Designing a nanobody against a Rhodoplanes SecDF P1 head subdomain protein

The target is a SecDF P1 head subdomain domain-containing protein from Rhodoplanes.

Target sequence, possibly one domain of the protein: MRLVVLLAAGTSAAVAEPIWLEVSQAIYGTDQRSGQAVVNFILTTAGREVFARFTAENVGRRIDIRVDGRTMLRPVVREAVNGGVGQIPVATVDEGRVLARRLGAEGARLEVEAAE

Starting nanobody, numbered sequentially rather than by an antibody scheme: EVQLQASGGGLVQPGGSLRLSCAASGITSSILYMSWYRQAPGKQREVVATISSTGRTYYQDSVEGRFTISRDMAKNTVYLQMNSLKPEDTAVYFCNAVLFRRGFPRYWGQGTQVTVSS

A model of the two together, with the target as the first chain:
């Protein structure tokens, strides 16, 4: 039996950095289908354009969505997101309220990065 | 070729001020945002401040209120005004730009040393 070792060409940048998305507003609530506590965010026009390009470039890949450096979720991108909206599941409505207030505050960092 | 030239580092006493500059040249597409990073000896490089093309800013908690990031759009230059400097701010400071085009390419300037010591 032969062992074939496939070498993948690595394209590691010196620093892999997330992409910052500008948030217009965020609203906490519950997802109607699951009852899950959530925060819905709406991006600015600039944020929408960035997120649309980012998701278009990463269809089929897992991405990392972070708030202030903390990972909130790691979805697989099924198709480009052109509407400039997204949803972050949270454990409780109270956590949703705090997160929504944070995302609506100036200086909050909503970021996306291809997972790896 | 996109090139970022950082300058303005130096040695200052605690409580002093410095102003860093980062001039971008060779720009052929929109800059999405520019940032200052720093790396202290033995530590990982960390983002200090960011300014977007729309003027929105971000600051690391430890520098908010003391540092101000700003830009001059006509010169493609970003500045970091550092006031009330502390020994903990001692690091090599790097500027970074992210462009709005396929792949979101990033460019780094060479570091400039900031030393805060009595």

Every structure and every change in binding described here is predicted by a computational model, not measured.

Q: The starting nanobody is our template, the best design so far. Its R102, in CDR3, only grazes target R53 and E57. What does reversing the charge with R102D do?

A: The candidate ranks lower. D102 forms a salt bridge with target R53 but also sits near target E57, and that repulsion may outweigh the attraction.

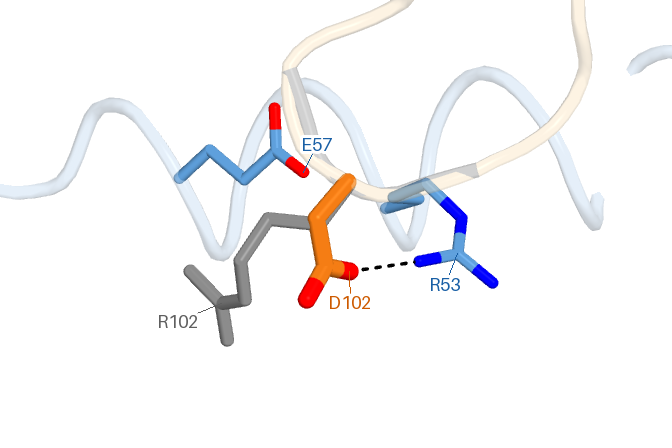
R102D beside target R53 and E57, with the old binder laid onto the new pose, the old side chain gray, the new one orange and target residues blue. Only one of the repeated predictions is pictured each time, with dashes for its possible hydrogen bonds; the discussion ignores those that don't recur across predictions.

Q: Binder Y58, in CDR2, rests against target R109. How does Y58D, a small acid, compare?

A: It comes out behind in the prediction. D58 touches target W20 and makes a salt bridge with R109, while binder R106 gains one with target E17. These charge pairs apparently cannot replace the aromatic ring.

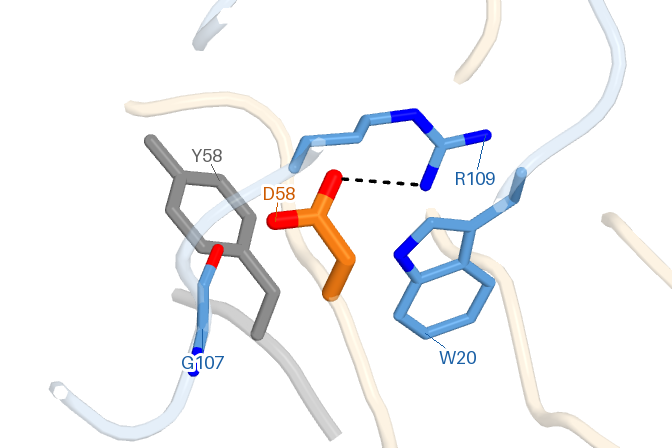
Y58D with target W20, G107 and R109.

Q: In CDR2, binder T54 hydrogen-bonds to target E22. What happens with the nonpolar mutation T54I?

A: By the model, binding becomes less likely. I54 lies against E22 without a hydrogen bond, and the nanobody shifts on the target. The carboxylate probably prefers a hydroxyl neighbor to a hydrocarbon.

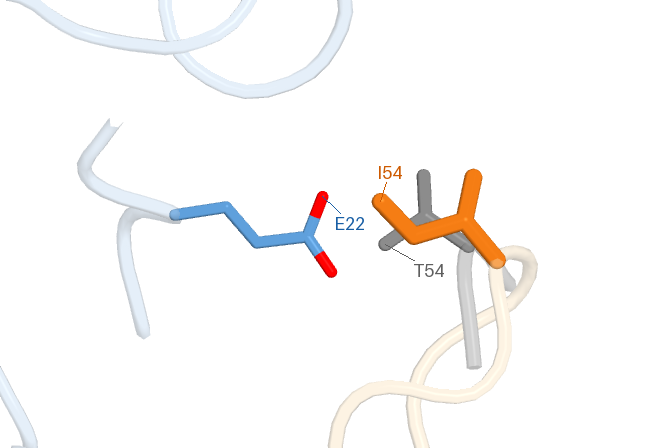
T54I near target E22, with the old binder overlaid on the new pose.

Q: Binder F100, in CDR3, lies across E49, V50 and R53 of a target helix. What follows from F100E?

A: This candidate ranks below the template. The helix packing is lost and E100 sits near the like-charged target E49, both plausible costs. A new contact between binder V47 and target R109 does not make up the difference.

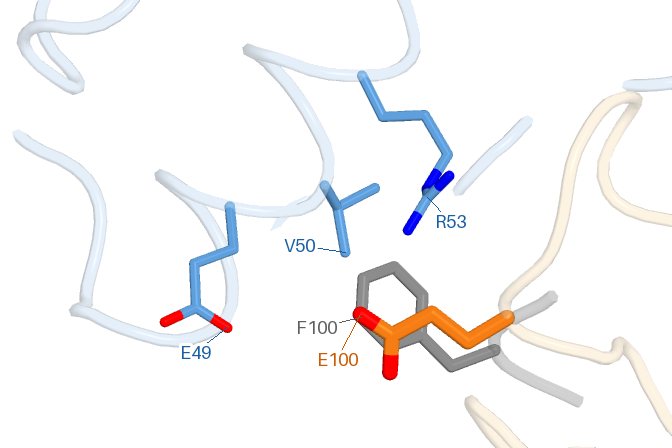
F100E with target E49, V50 and R53.

Q: Return to binder R102, at the fringe of target R53 and E57. What if R102K changes the side chain but keeps its charge?

A: The prediction is about level, so the template stays. K102 is just as peripheral. The pose moves, binder V47 meets target R109, and hydrogen bonds disappear from binder Y33 to the target P18 backbone and from binder T54 to target E22. Position 102 seems to accept either positive residue more readily than aspartate.

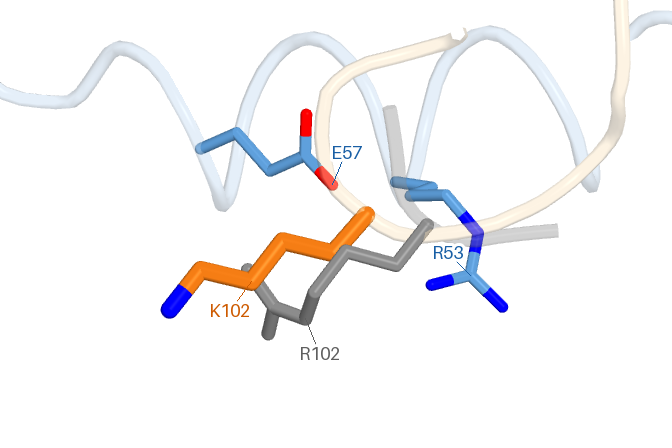
R102K beside target R53 and E57.

Q: Binder R56, in CDR2, leans on target W20 and E22 and hydrogen-bonds to the backbone of V23. What is the effect of removing its side chain with R56G?

A: The design falls behind in the prediction. G56 hardly reaches W20 or E22, and the V23 bond is gone. Those losses likely outweigh two gains at target E17, a salt bridge from binder R106 and contact from binder W108.

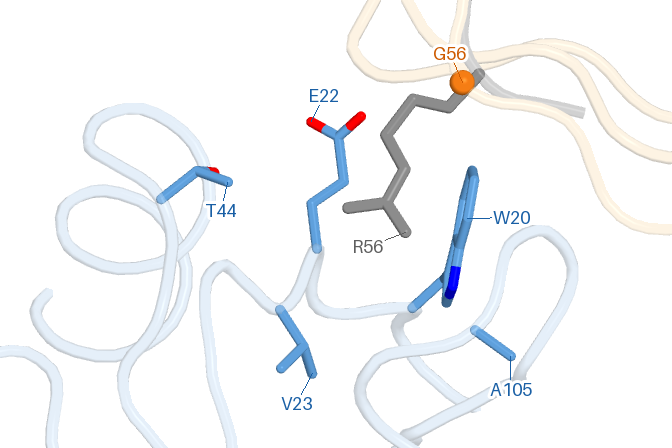
R56G with target W20, E22 and V23.

Q: In CDR1, binder L32 touches target V50. Does shortening it with L32V matter?

A: The ranking hardly moves, and leucine is retained. V32 still reaches V50, so a smaller hydrophobic side chain appears sufficient.

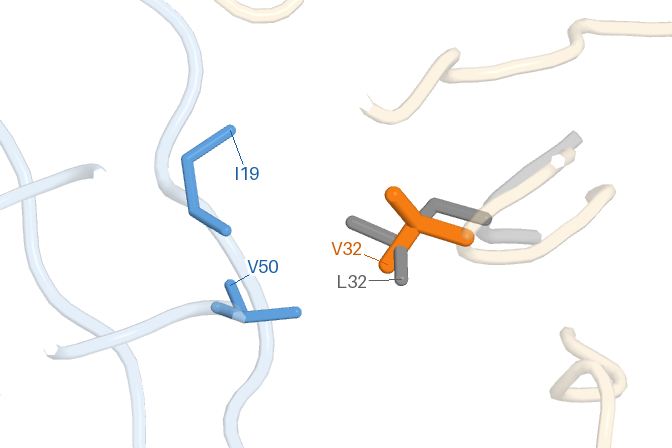
L32V near target I19 and V50.

Q: Binder G103, in CDR3, uses its backbone to hydrogen-bond to target E57. What comes of adding a side chain with G103V?

A: The candidate is less likely to bind, by the model. The hydrogen bond survives, so the contacts offer no explanation. Perhaps the loop needs a backbone shape that glycine adopts more easily.

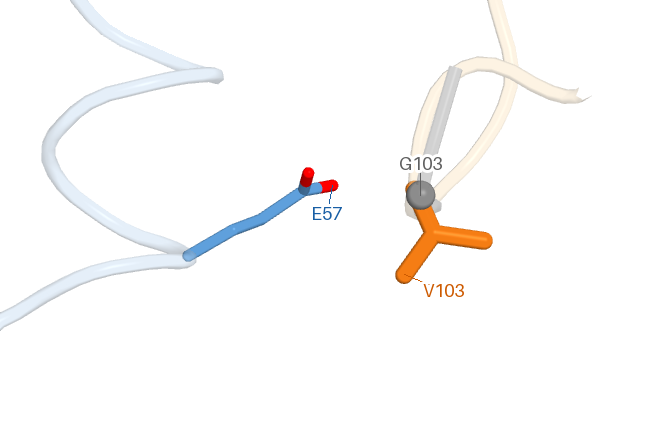
G103V and target E57, with the old binder superimposed on the new pose.

Q: Binder R56 covers target W20 and E22 and bonds to the V23 backbone. How does a branched hydrocarbon, R56I, fare there?

A: It ranks lower. I56 keeps contact with W20 and E22 but cannot bond to V23. Since glycine also loses that bond, arginine's long reach and polar tip probably matter beyond simple packing.

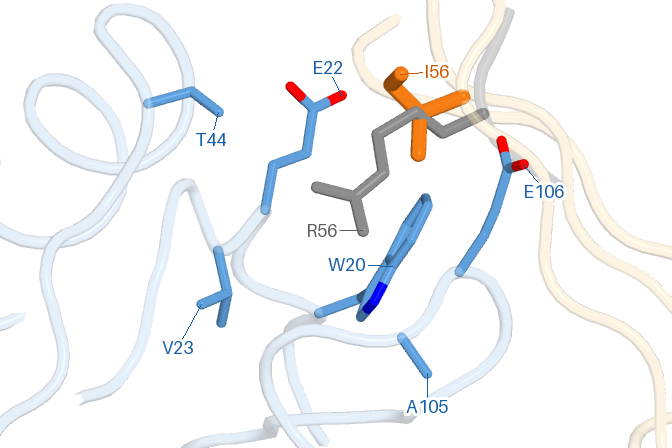
R56I with target W20, E22 and V23.

Q: L32F puts an aromatic ring where the binder's leucine meets target V50. Which way does the prediction go?

A: The candidate ranks far lower. The model cannot place it on the target with confidence, so there are no reliable contacts to read. One possibility is that the ring is too bulky for a spot that accepts leucine and valine.

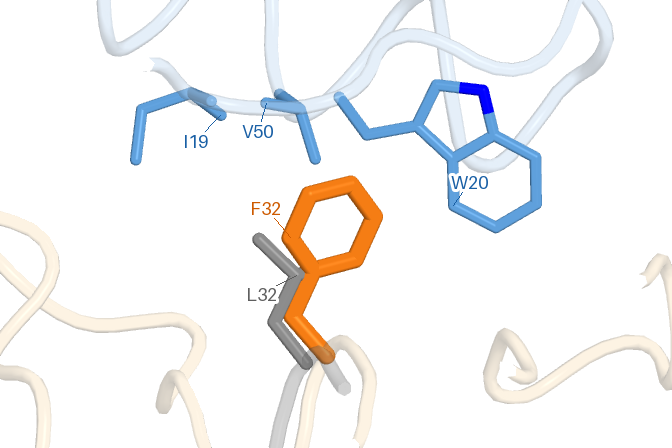
L32F with target I19, W20 and V50.

Q: Binder Y58 lies against target R109. What about Y58E, an acid one carbon longer than aspartate?

A: It comes out far behind in the prediction. E58 touches target W20 instead of R109, and the nanobody shifts. Binder Y33 loses its hydrogen bond to the target P18 backbone, and binder T54 loses its bond to target E22. The ring may help seat this part of the interface.

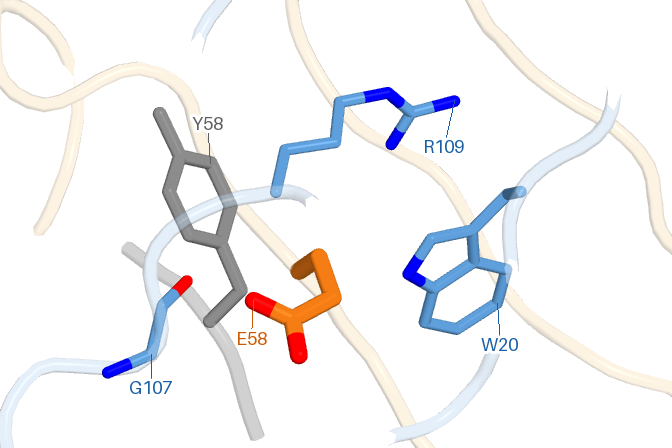
Y58E beside target W20, G107 and R109.

Q: Binder T57, in CDR2, makes only glancing contact with target W20 and G107. What does the larger side chain of T57Y do?

A: This candidate ranks higher and becomes the template. Y57 rests against target E106 and hydrogen-bonds to it. Tyrosine likely spans a gap that threonine cannot, bringing a hydrogen-bond donor to an acidic loop residue.

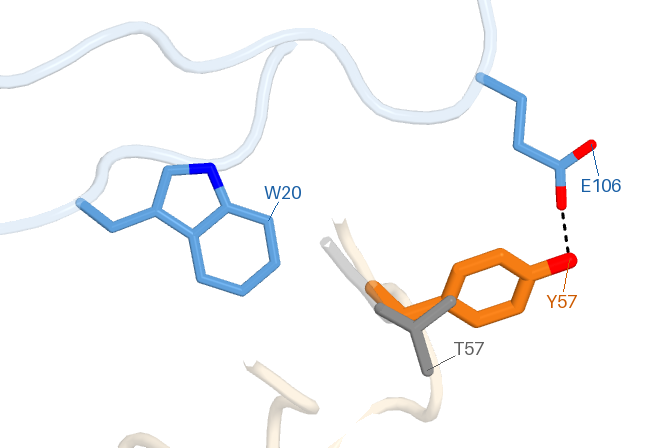
T57Y with target W20 and E106.

Q: In the new template, binder Y58 contacts target W20, G107 and R109. What happens when Y58F removes its hydroxyl?

A: Binding is more likely, by the model, and Y58F joins T57Y in the template. F58 touches the same residues, so the contacts alone do not explain the gain. The hydroxyl may have been partly buried without a good partner.

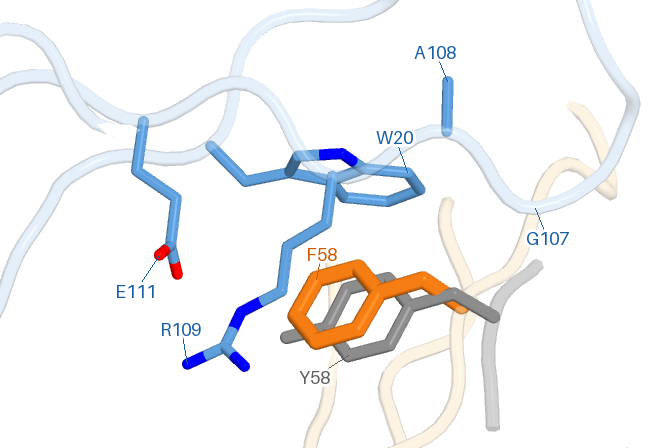
Y58F among target W20, G107, A108, R109 and E111.

Q: Binder F58 now sits against target W20, G107 and R109. How does F58M, still hydrophobic but flexible, compare?

A: It ranks far below the template. M58 keeps those neighbors, but binder R56 loses contact with target W20. Taken with the acidic mutations, this suggests that the site favors a flat, rigid ring and that hydrophobicity alone is not enough.

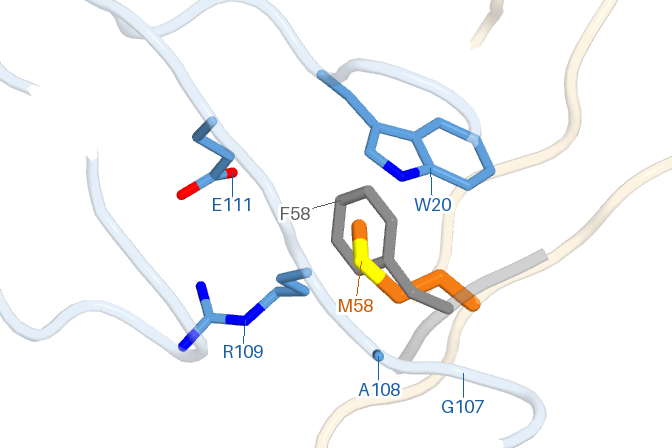
F58M among target W20, G107, A108, R109 and E111.

Q: Binder Y33, in CDR1, presses against target W20 and hydrogen-bonds to its backbone. What is the result of Y33L?

A: The model makes binding far less likely. L33 still touches W20 but has no hydroxyl for the bond. CDR2 contacts change too: binder R56 trades the target V23 backbone for that of A108, and binder T54 gains packing against target E22. Binder Y57 and F58 lose packing against target E106 and G107, respectively. Tyrosine therefore seems to anchor its neighbors as well as itself.

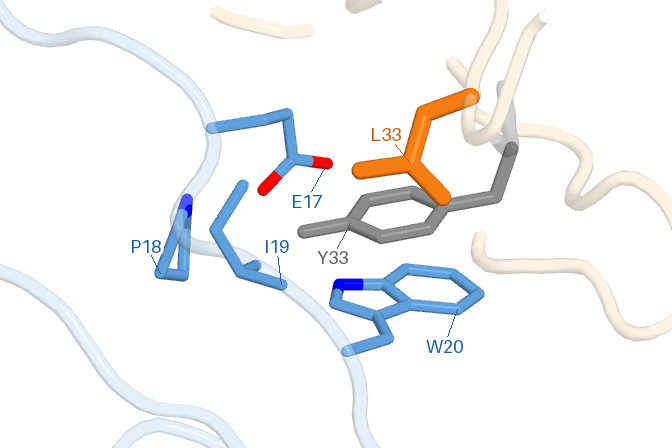
Y33L with target E17, P18, I19 and W20.

Q: Binder T50, in CDR2, also touches target W20. What does trimming it with T50A do?

A: The candidate comes out ahead in the prediction, so the template now carries T50A, T57Y and Y58F. A50 still touches W20, and no new contact accounts for the gain. A small nonpolar group may let the tryptophan ring settle more comfortably.

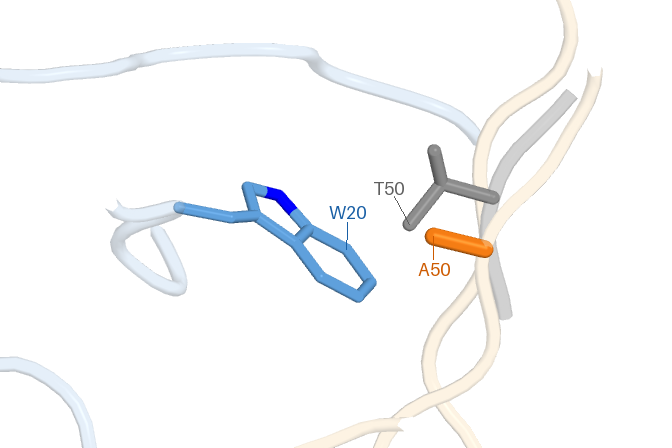
T50A against target W20.

Q: Binder L32 still meets target V50. What if L32E places a charge there?

A: The two designs rank about equally, and the template is unchanged. E32 keeps the V50 contact despite lying near the like-charged target E22. Its flexible stem may supply the modest packing that leucine and valine provide, without phenylalanine's bulk.

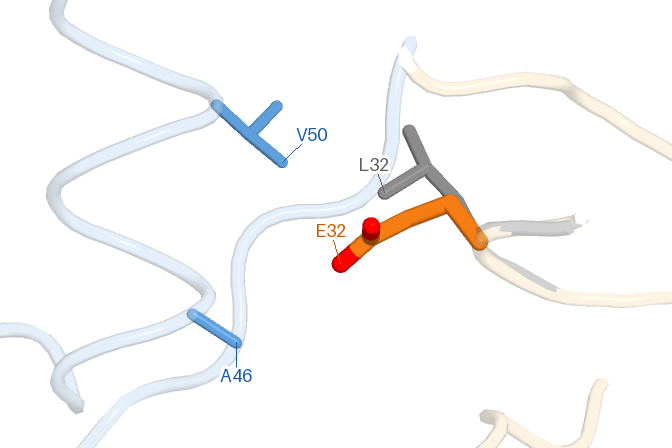
L32E near target A46 and V50.

Q: With A50 and Y57 in place, binder F58 contacts target W20, G107 and R109. How does F58E fare in this setting?

A: It falls far behind in the prediction. E58 keeps those contacts and forms a salt bridge with R109, but it also approaches target E111. Repulsion may contribute, though loss of the ring is what every lower-ranked mutation at this position shares.

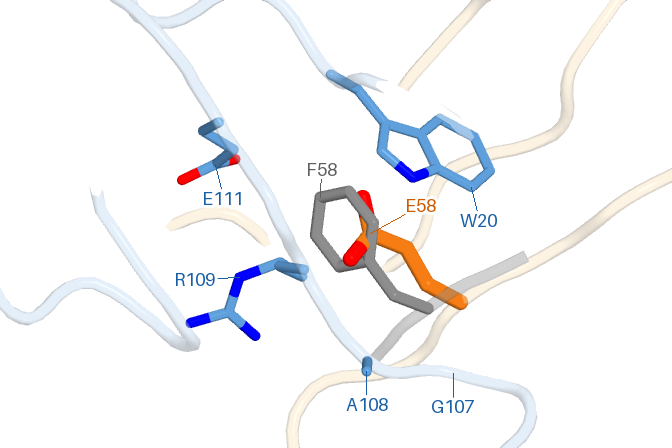
F58E with target W20, G107, R109 and E111.

Q: Binder F104, in CDR3, nestles among target I19, V50, R53 and F54. What does adding a hydroxyl with F104Y do?

A: The candidate ranks far lower. Y104 hydrogen-bonds to the target E49 backbone and still touches V50 and R53, but it loses I19 and F54. Satisfying the hydroxyl probably draws the ring away from this hydrophobic patch.

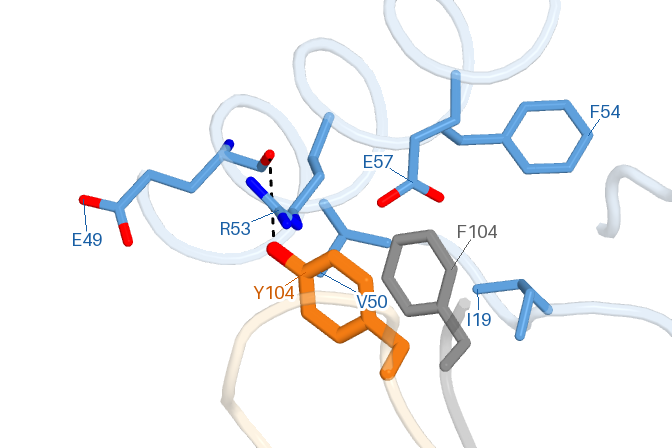
F104Y among target I19, E49, V50, R53 and F54.

The best design carries T50A, T57Y and Y58F, all in CDR2. It ranks far higher than the starting nanobody, and its interface is predicted with confidence.

Its sequence is: EVQLQASGGGLVQPGGSLRLSCAASGITSSILYMSWYRQAPGKQREVVAAISSTGRYFYQDSVEGRFTISRDMAKNTVYLQMNSLKPEDTAVYFCNAVLFRRGFPRYWGQGTQVTVSS

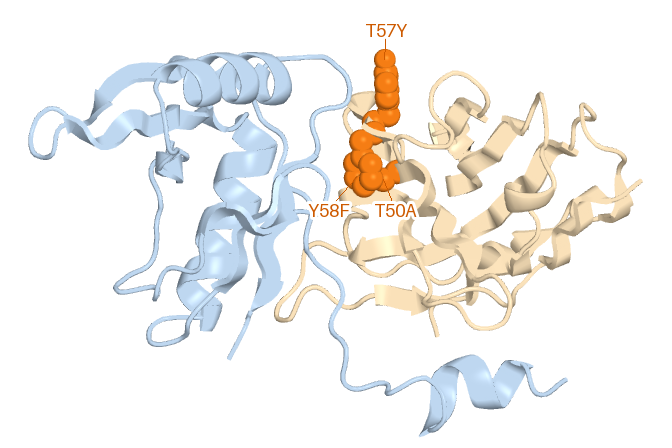
The final complex, with the target pale blue, the binder pale orange and the side chains that differ from the start as orange spheres.

What, then, does this target want from a binder? Around target W20, the predictions favor tyrosine at binder position 33 to bond to the target backbone, a small alanine at 50, and an aromatic ring at 58, preferably phenylalanine. Nearby they favor hydrogen-bond donors: binder T54 for target E22, binder R56 for the target V23 backbone, and binder Y57 for target E106. Along the target helix they favor phenylalanine at binder positions 100 and 104, with glycine at 103.

Binder position 32 is more forgiving, accepting leucine, valine or glutamate but not phenylalanine, and 102 accepts arginine or lysine. The predictions disfavor acids at binder positions 58, 100 and 102, where the target's arginines have glutamates close by. They also disfavor replacing the donors at 33, 54 and 56 with hydrocarbons, or giving up ring packing at 58 or 104, even in exchange for a salt bridge or hydrogen bond.